# Swap by swap: a minibinder for a Streptomyces decarboxylase

The target was 2-oxo-4-hydroxy-4-carboxy-5-ureidoimidazoline decarboxylase from Streptomyces.

Target sequence: MPLPTQRSDEQAPDTAEGVDAAPPLAGGSLPVQPAAPLPAPLPLPLGRFNASPRDETTALLQRCCRNPRWAARIADCRPYPDMEALLAALDEASYDMTPEDLSGALAAETPQLPSPLAPPSAAGHGTEPQERSADQRGTLAAHTALRAAHSAYEARFGHPFLICLDGHDPGERLGQALESVRSRLGSDPEEERVVAAEELRRLARGRLLRLVAAPR

Starting minibinder: SLEELDKLQKELIGLALMNDKGKIKGKIADIVFEAVKLGYSEDQIYDYIDFIYDAIQFLREKDPKVLDISKDEFMDYYDEALEEALKFFNDN

Modelled complex:
């Protein structure tokens, strides 16, 4: 096996949740879903978002885009009559970011490893070793290629590569991300900054839609 | 160091991503020299370079503008670099 690029995975702060970890569950003791798993978090109803204390609302908004001024502008214009009004306020706050606000927000982004690079092939060790070894090498090659592409982008532009893939089917996302990083890596830095700002806005919209629900 | 090897790997794949053919041979040589310096066996270094080729081909499957290099040419650069590295470190 070639030297893995494990230096970045083993010594760094935990940036790779369950990357490369094989699930160790053996055998026929498949855990029945626990009788009381915590429910997945439900989105906050818009009415609750409108009524929440300001500090809680700005904390929630900063999960969408890490910028206090942006979050404060959206929170201070509550209440919103519907999700369309909230999203419009998000767009306006995003378009009004100063260059310094934008730079800080971009630099604060940490790309999640696209752990669904492919659906993480279960490391189903022990049943089909040859096929699983080939799948593991392909998965590792894909991870390695993405880390290198992101590293090249960050070295050139000084912030993480950002792309909103919400409009793409899961099977298309890896290819779209790779094609986009290659194309954008060659762009003029001023033009790339405009594109990165738009991608950040689109990401923030998607995150907000997952955190706040229309009343219905 | 392993940090340097990781950095060189990322740089080689980045050169391929940008289709910078003129720097591929030299970067392969940098990797091979560092791996020999770290004490890896020829089989381990071969597997490492072969793995990097697979990562480049993965990128190319997604975007055909990525460097188009045959495995034969890629591994020729590896073979030349390995020969040079072994001579260098055996002489020292």
């Amino acid at each position: 096996m070639p030297l893995p690029t494990q230096r970045s995975d083993e010594q760094a702060p935990d940036t790779a949740e369950g990357v490369d970890a094989a699930p160790p569950l053996a055998g026929g003791s498949l855990p029945v879903q626990p009788a009381a798993p915590l429910p997945a978090p439900l989105p906050l109803p818009l009415g609750r978002f409108n009524a929440s204390p300001r500090d809680e609302t700005t904390a929630l908004l900063q999960r969408c885009c890490r910028n206090p001024r942006w979050a404060a502008r959206i929170a201070d214009c509550r209440p919103y009559p519907d999700m369309e009004a909230l999203l419009a306020a998000l767009d306006e706050a995003s378009y009004d970011m100063t260059p310094e606000d934008l730079s800080g927000a971009l630099a604060a982004e940490t790309p999640q490893l696209p752990s669904p690079l492919a659906p993480p092939s279960a490391a189903g060790h022990g049943t089909e070793p040859q096929e699983r070894s080939a799948d593991q090498r392909g998965t590792l090659a894909a991870h390695t290629a993405l880390r290198a592409a992101h590293s090249a982008y960050e070295a050139r532009f000084g912030h993480p590569f950002l792309i909103c893939l919400d409009g793409h089917d899961p099977g298309e996302r890896l290819g779209q991300a790779l094609e986009s990083v290659r194309s954008r890596l060659g762009s003029d830095p001023e033009e790339e900054r405009v594109v990165a700002a738009e991608e950040l806005r689109r990401l923030a919209r998607g995150r907000l839609l997952r955190l706040v629900a229309a009343p219905r | 160091s392993l940090e340097e090897l990781d950095k060189l790997q990322k740089e080689l794949i980045g050169l391929a991503l940008m289709n910078d053919k003129g720097k591929i041979k030299g970067k392969i040589a940098d990797i091979v020299f560092e791996a020999v310096k770290l004490g890896y066996s020829e089989d381990q270094i071969y597997d490492y370079i072969d793995f990097i080729y697979d990562a480049i081909q993965f990128l190319r499957e997604k975007d055909p503008k990525v460097l188009d290099i045959s495995k034969d040419e890629f591994m020729d650069y590896y073979d030349e670099a390995l020969e040079e590295a072994l001579k260098f470190f055996n002489d020292n």

All structures here were modeled, and every effect on binding is a prediction that has not been tested experimentally.

## Q44E

The first swap put a negative charge at Q44, a residue in the binder's third helix with no consistent target contact. The variant underperformed the starting design in silico and was dropped. It could not be placed reliably on the target, so the contacts offered no explanation.

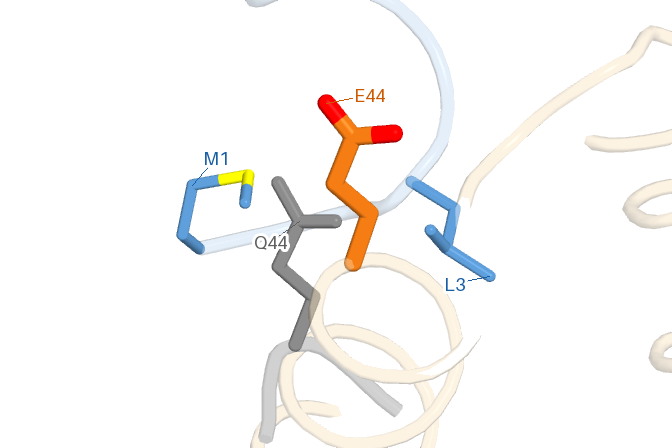
Q44E with target residues M1 and L3, showing the old side chain in gray, the new one in orange and the target in blue. Dashes in these pictures mark polar contacts in a single prediction; the text counts only contacts that most of the models share.

## F51Q

Further along helix 3, the ring of F51 lay against target residues R137, L140, A141 and T144. Swapping it for polar glutamine gave a variant that underperformed the start by a wide margin in silico. No convincing binding mode emerged, perhaps because glutamine gave up the ring's packing without supplying another interaction.

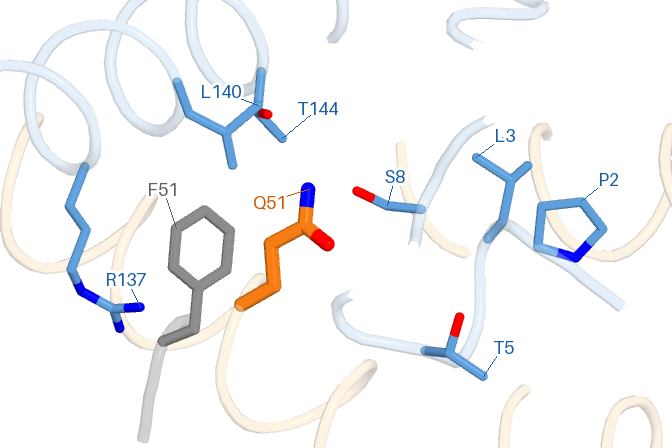
F51Q with target residues including R137, L140 and T144.

## L38A/N90Y

This variant shortened L38 in helix 2 and put an aromatic ring at N90 in helix 4. Neither original residue had a lasting contact with the target. The pair outperformed the start in silico and became the best design so far.

A38 only grazed target A22, and Y90 made no stable contact, but the binder shifted. Its L2 now met target P23, while its Y40 rested on A22 and hydrogen-bonded to the P23 backbone. This hold on a target loop may explain the gain, though neither swap could be credited alone.

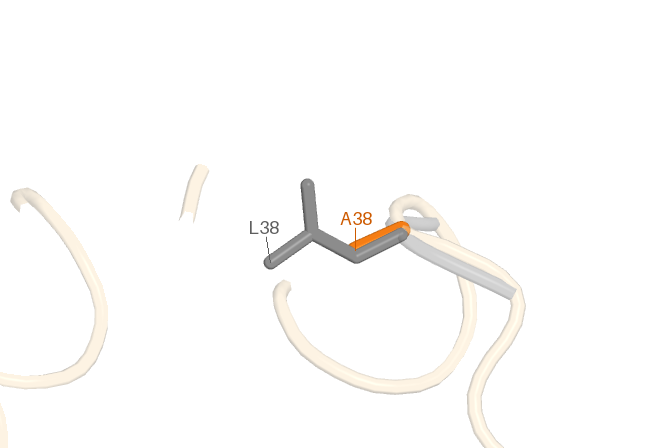
L38A, with the old binder superimposed on the new pose and no target residue near enough to draw.

## G14A

G14, in helix 1, brushed target A152. With alanine there, the variant outperformed the best design so far in silico, and the swap was kept.

A14 touched A152 just as lightly. The binder repositioned, with its M18 gaining target R182 and its L17 losing L185. Alanine favors a helix more than glycine does, so a steadier helix 1 is a plausible cause.

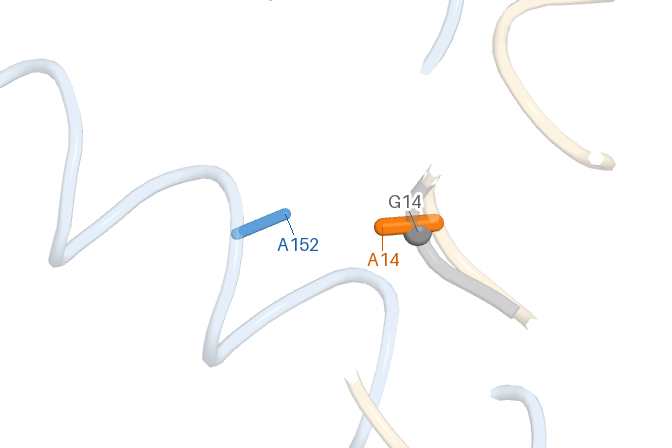
G14A beside target A152.

## K62N

At the end of helix 3, K62 leaned on target L174 and L178 before it was swapped for the shorter, neutral asparagine. In silico, the result outperformed the best design so far, and K62N joined L38A/N90Y and G14A.

N62 kept both leucine contacts in an adjusted pose. Removing a long, charged side chain beside a hydrophobic patch may have helped, but the contacts alone did not show why.

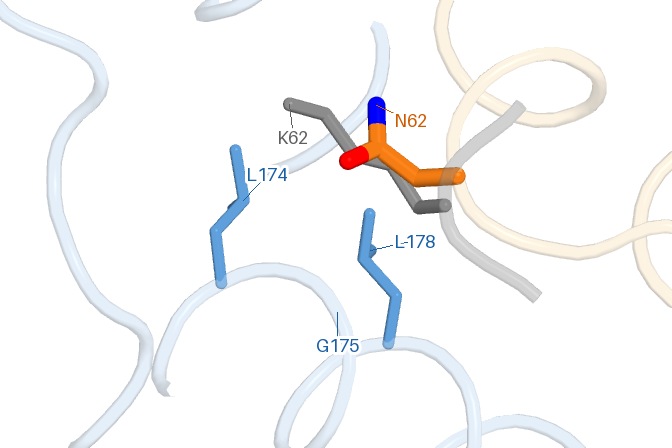
K62N with target L174, G175 and L178.

## D63P

In the loop after helix 3, D63 lay against target R182 and formed a salt bridge with it. A proline here badly underperformed the best design so far in silico.

P63 touched target L178 and E179 instead, while binder M18 lost R182 and N62 lost L178. Proline cannot form a salt bridge and restricts the backbone, and either property could have contributed.

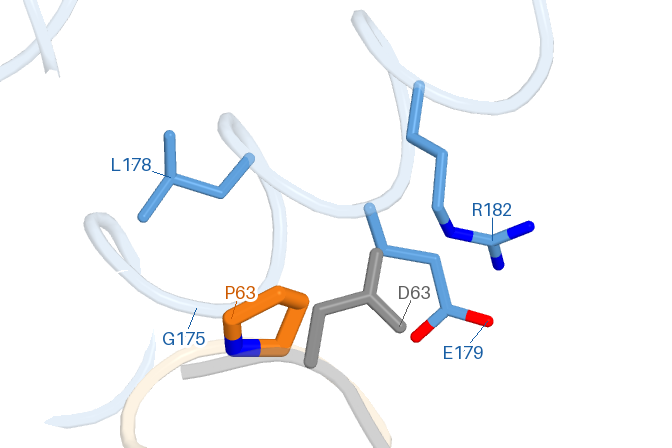
D63P with target G175, L178, E179 and R182.

## Q44D

By now binder Q44 just skimmed target L25, and this swap made it an aspartate. The variant was roughly level with the best design so far in silico and was not adopted. D44 had the same faint contact, consistent with a minor role at the interface's edge.

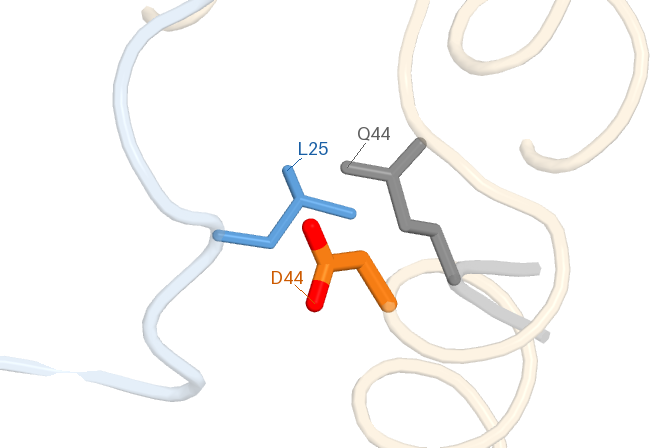
Q44D next to target L25.

## F51M/D63P

Methionine replaced binder F51, which now covered target A26 and G27 as well as R137, L140, A141 and T144. Proline also replaced D63, the partner of target R182. The combination heavily underperformed the best design so far in silico.

Its placement on the target was uncertain. Since D63P had been very costly alone, the result said little about methionine.

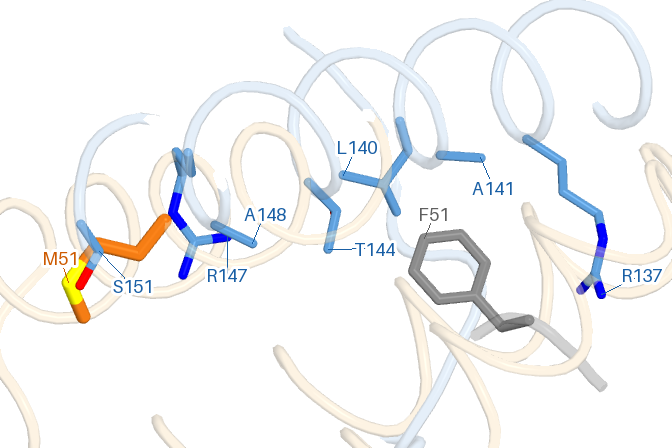
F51M, with the variant superimposed on the earlier design's pose, near target R137, L140, A141 and T144.

## L17I

L17 reached from helix 1 to target A149 and R182. Its isomer isoleucine underperformed in silico against the best design so far. I17 retained both partners, but neighboring M18 lost target R182. Branching closer to the backbone may have disturbed the local fit.

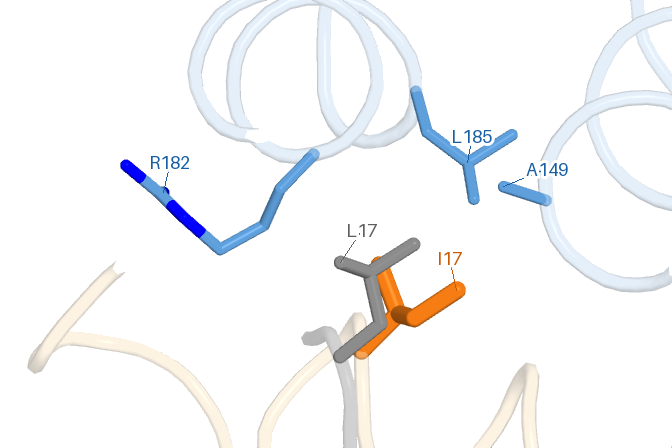
L17I with target A149, R182 and L185.

## A55R

In helix 3, small A55 faced target A141 and A145, and the swap introduced a long, charged arginine. Compared with the best design so far, this variant underperformed severely in silico. It had no dependable pose, probably because a spot where alanines meet leaves little room for arginine.

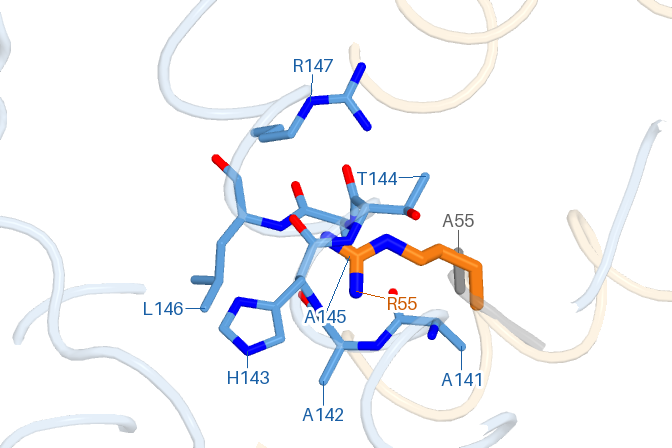
A55R, with the variant overlaid on the earlier design's pose, alongside target A141 through R147.

## F51Y

This swap added a hydroxyl to binder F51, which sat between the target's A26/G27 loop and its helix from R137 to T144. The variant underperformed the best design so far in silico.

Y51 held most of those contacts but lost T144, and binder Y40 came away from target A22. Accommodating the hydroxyl may have nudged the ring out of position.

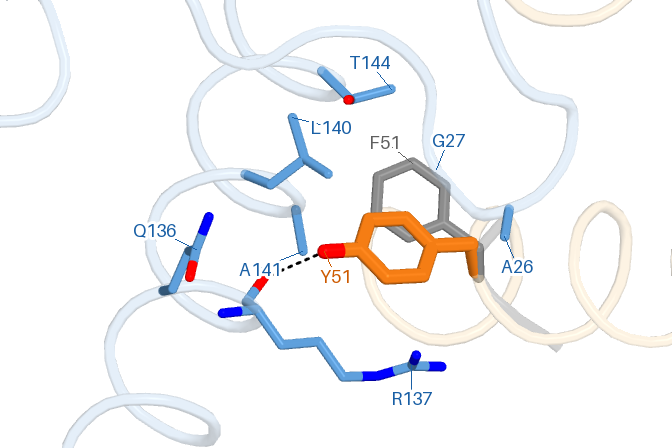
F51Y among target A26, G27, R137, L140, A141 and T144.

## K10L

In helix 1, K10 touched target A148 and carried its positive charge close to that of R147. Leucine in its place about matched the best design so far in silico, so lysine stayed.

L10 packed against both target residues, and binder I13 gained A145 as the pose moved. However, binder Y40 and Y48 lost their hold on target L25, and Y40 also left A22. These losses may have offset the relief of charge repulsion.

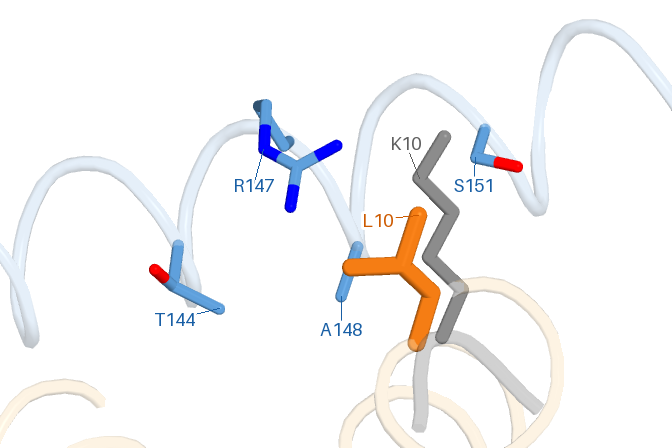
K10L with target T144, R147, A148 and S151.

## I13L

One turn along helix 1, I13 rested on target A148. Changing it to leucine made the variant underperform the best design so far in silico. L13 kept A148 and also reached T144, so lost contacts did not account for the drop. Isoleucine's shape may simply have fitted better.

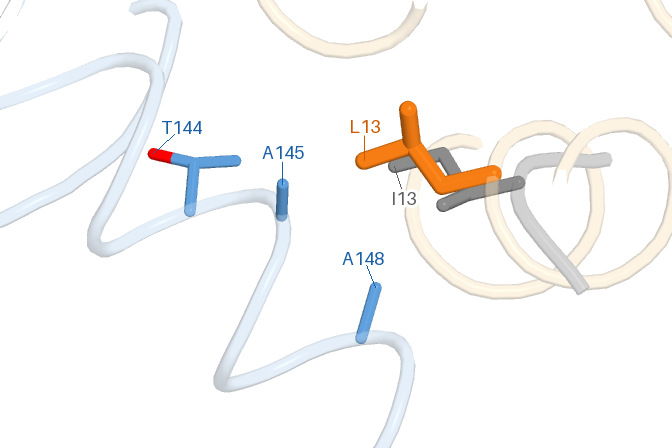
I13L facing target T144, A145 and A148.

## F58I

The ring of F58, in helix 3, spanned target A142, A145, L146, L174 and L178. The isoleucine variant greatly underperformed the best design so far in silico.

I58 reached only A141 and A142, and binder M18 lost target R182. The smaller side chain was still hydrophobic, but apparently too short to reach the target's leucines.

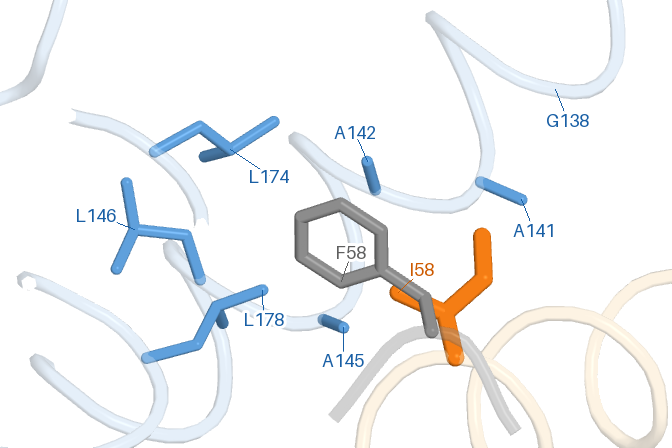
F58I with target A141, A142, A145, L146, L174 and L178.

## D63Y/V66D

Two binder loop residues changed together: D63, salt-bridged to target R182, and V66, which scarcely touched that arginine. In silico, the variant underperformed the best design so far by a large margin.

Y63 lay against target L178, E179 and R182, but D66 remained marginal and did not take over the salt bridge. Binder K65 also left R182. Losing the charge pair is a likely cause, as with D63P, although the two swaps were not tested separately.

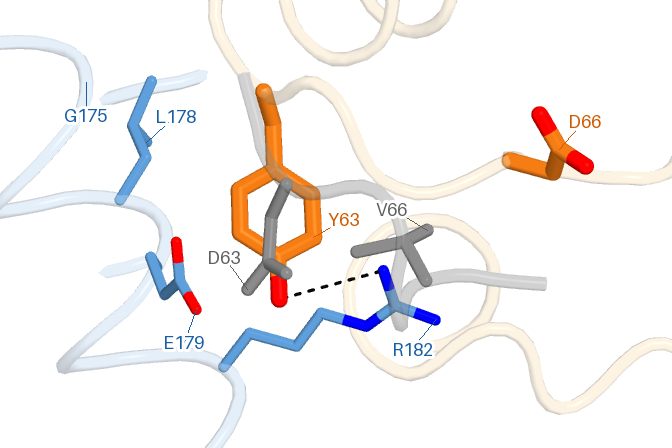
D63Y/V66D with target G175, L178, E179 and R182.

## I13Y

Binder I13, the contact for target A148, was next swapped for tyrosine. This variant sharply underperformed the best design so far in silico and yielded no trustworthy complex. Together with I13L, it suggested a site sensitive to shape, with little space for a ring.

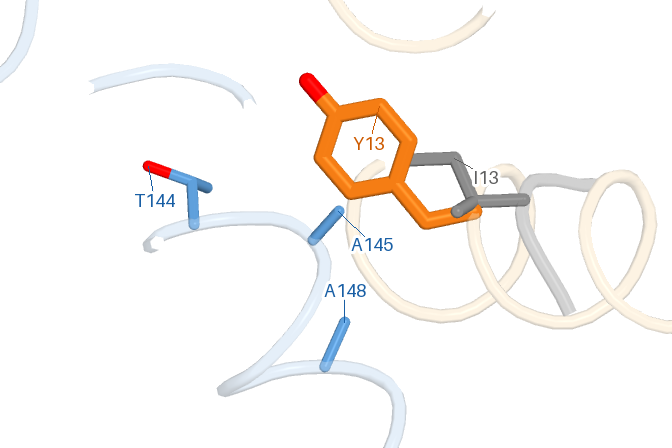
I13Y near target T144, A145 and A148.

## L59E/D63P

L59, in helix 3, contacted target A145. It became glutamate, while proline again replaced D63 opposite target R182. The pair underperformed in silico, falling far below the best design so far.

The binder's position could not be predicted with confidence. A charge against alanine could be unfavorable, but D63P alone might account for the result.

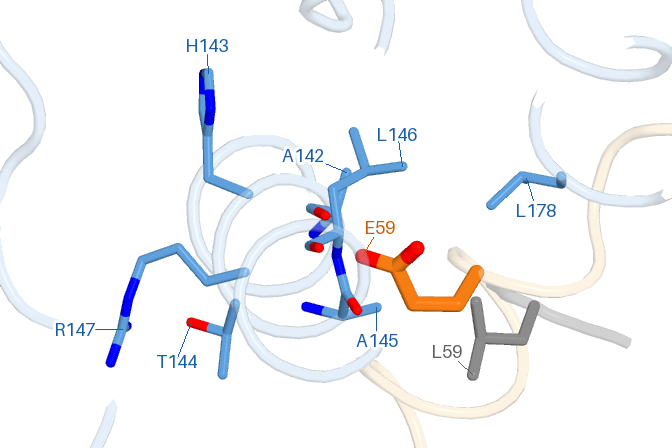
L59E, with the variant aligned to the earlier design's pose, near target A142 through R147 and L178.

## F51D

Here a small, acidic aspartate replaced the binder's F51 ring against target A26, G27, R137, L140, A141 and T144. The variant performed about on par with the best design so far in silico and was not carried forward.

The binder moved, and D51 formed a salt bridge with target R132. Binder A55 gained T144 and F58 gained A141, while Y40 lost A22 and L25. The new charge pair, which neutral glutamine could not form, may have compensated for the missing ring.

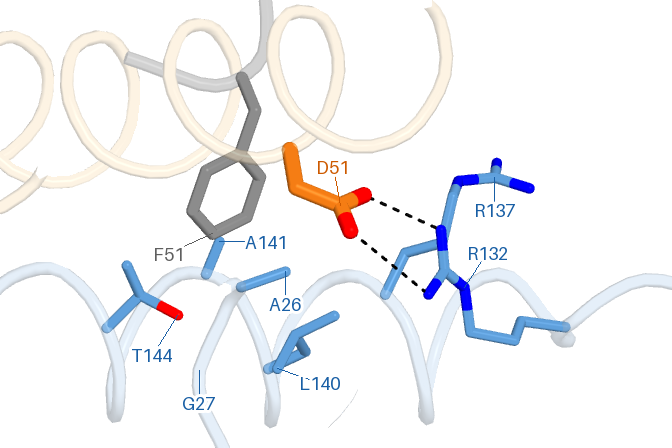
F51D with target R132, A26, G27, R137, L140, A141 and T144.

## The final design

The overall best carried G14A/L38A/K62N/N90Y. It far outperformed the start in silico, and its interface was predicted with confidence.

Final sequence: SLEELDKLQKELIALALMNDKGKIKGKIADIVFEAVKAGYSEDQIYDYIDFIYDAIQFLRENDPKVLDISKDEFMDYYDEALEEALKFFYDN

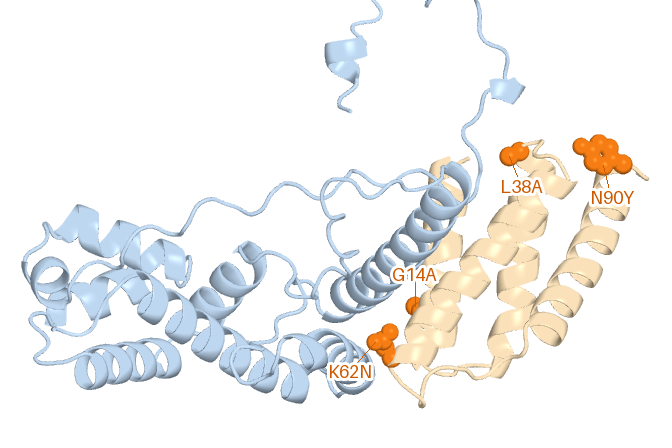
The final complex, with the target in pale blue, the binder in pale orange and side chains that differ from the start as orange spheres.

## What this target wants from a binder

The predictions favored closely fitted nonpolar side chains against the target's alanine-rich helix: I13 and L17 from binder helix 1, and a small A55 from helix 3. A large ring at binder position 58 reached onward to target L146, L174 and L178. Position 51 accepted either phenylalanine for packing or, in a shifted pose, aspartate paired with target R132.

Around this core, the preferred models paired binder aspartates with target arginines: D6 with R147, D50 and D54 with R137, and D63 with R182. Of these, only D63 was varied, and every variant lacking it fared much worse. The predictions also favored alanine over glycine at binder position 14, asparagine over lysine at 62, and a pose that brought L2, Y40 and Y48 onto the target loop from A22 to L25.

In these models, the changes to avoid were bulk at binder positions 13 and 55, a shorter side chain at 58, glutamine or tyrosine at 51, and loss of D63. Even exchanging leucine and isoleucine at 13 or 17 carried a predicted cost.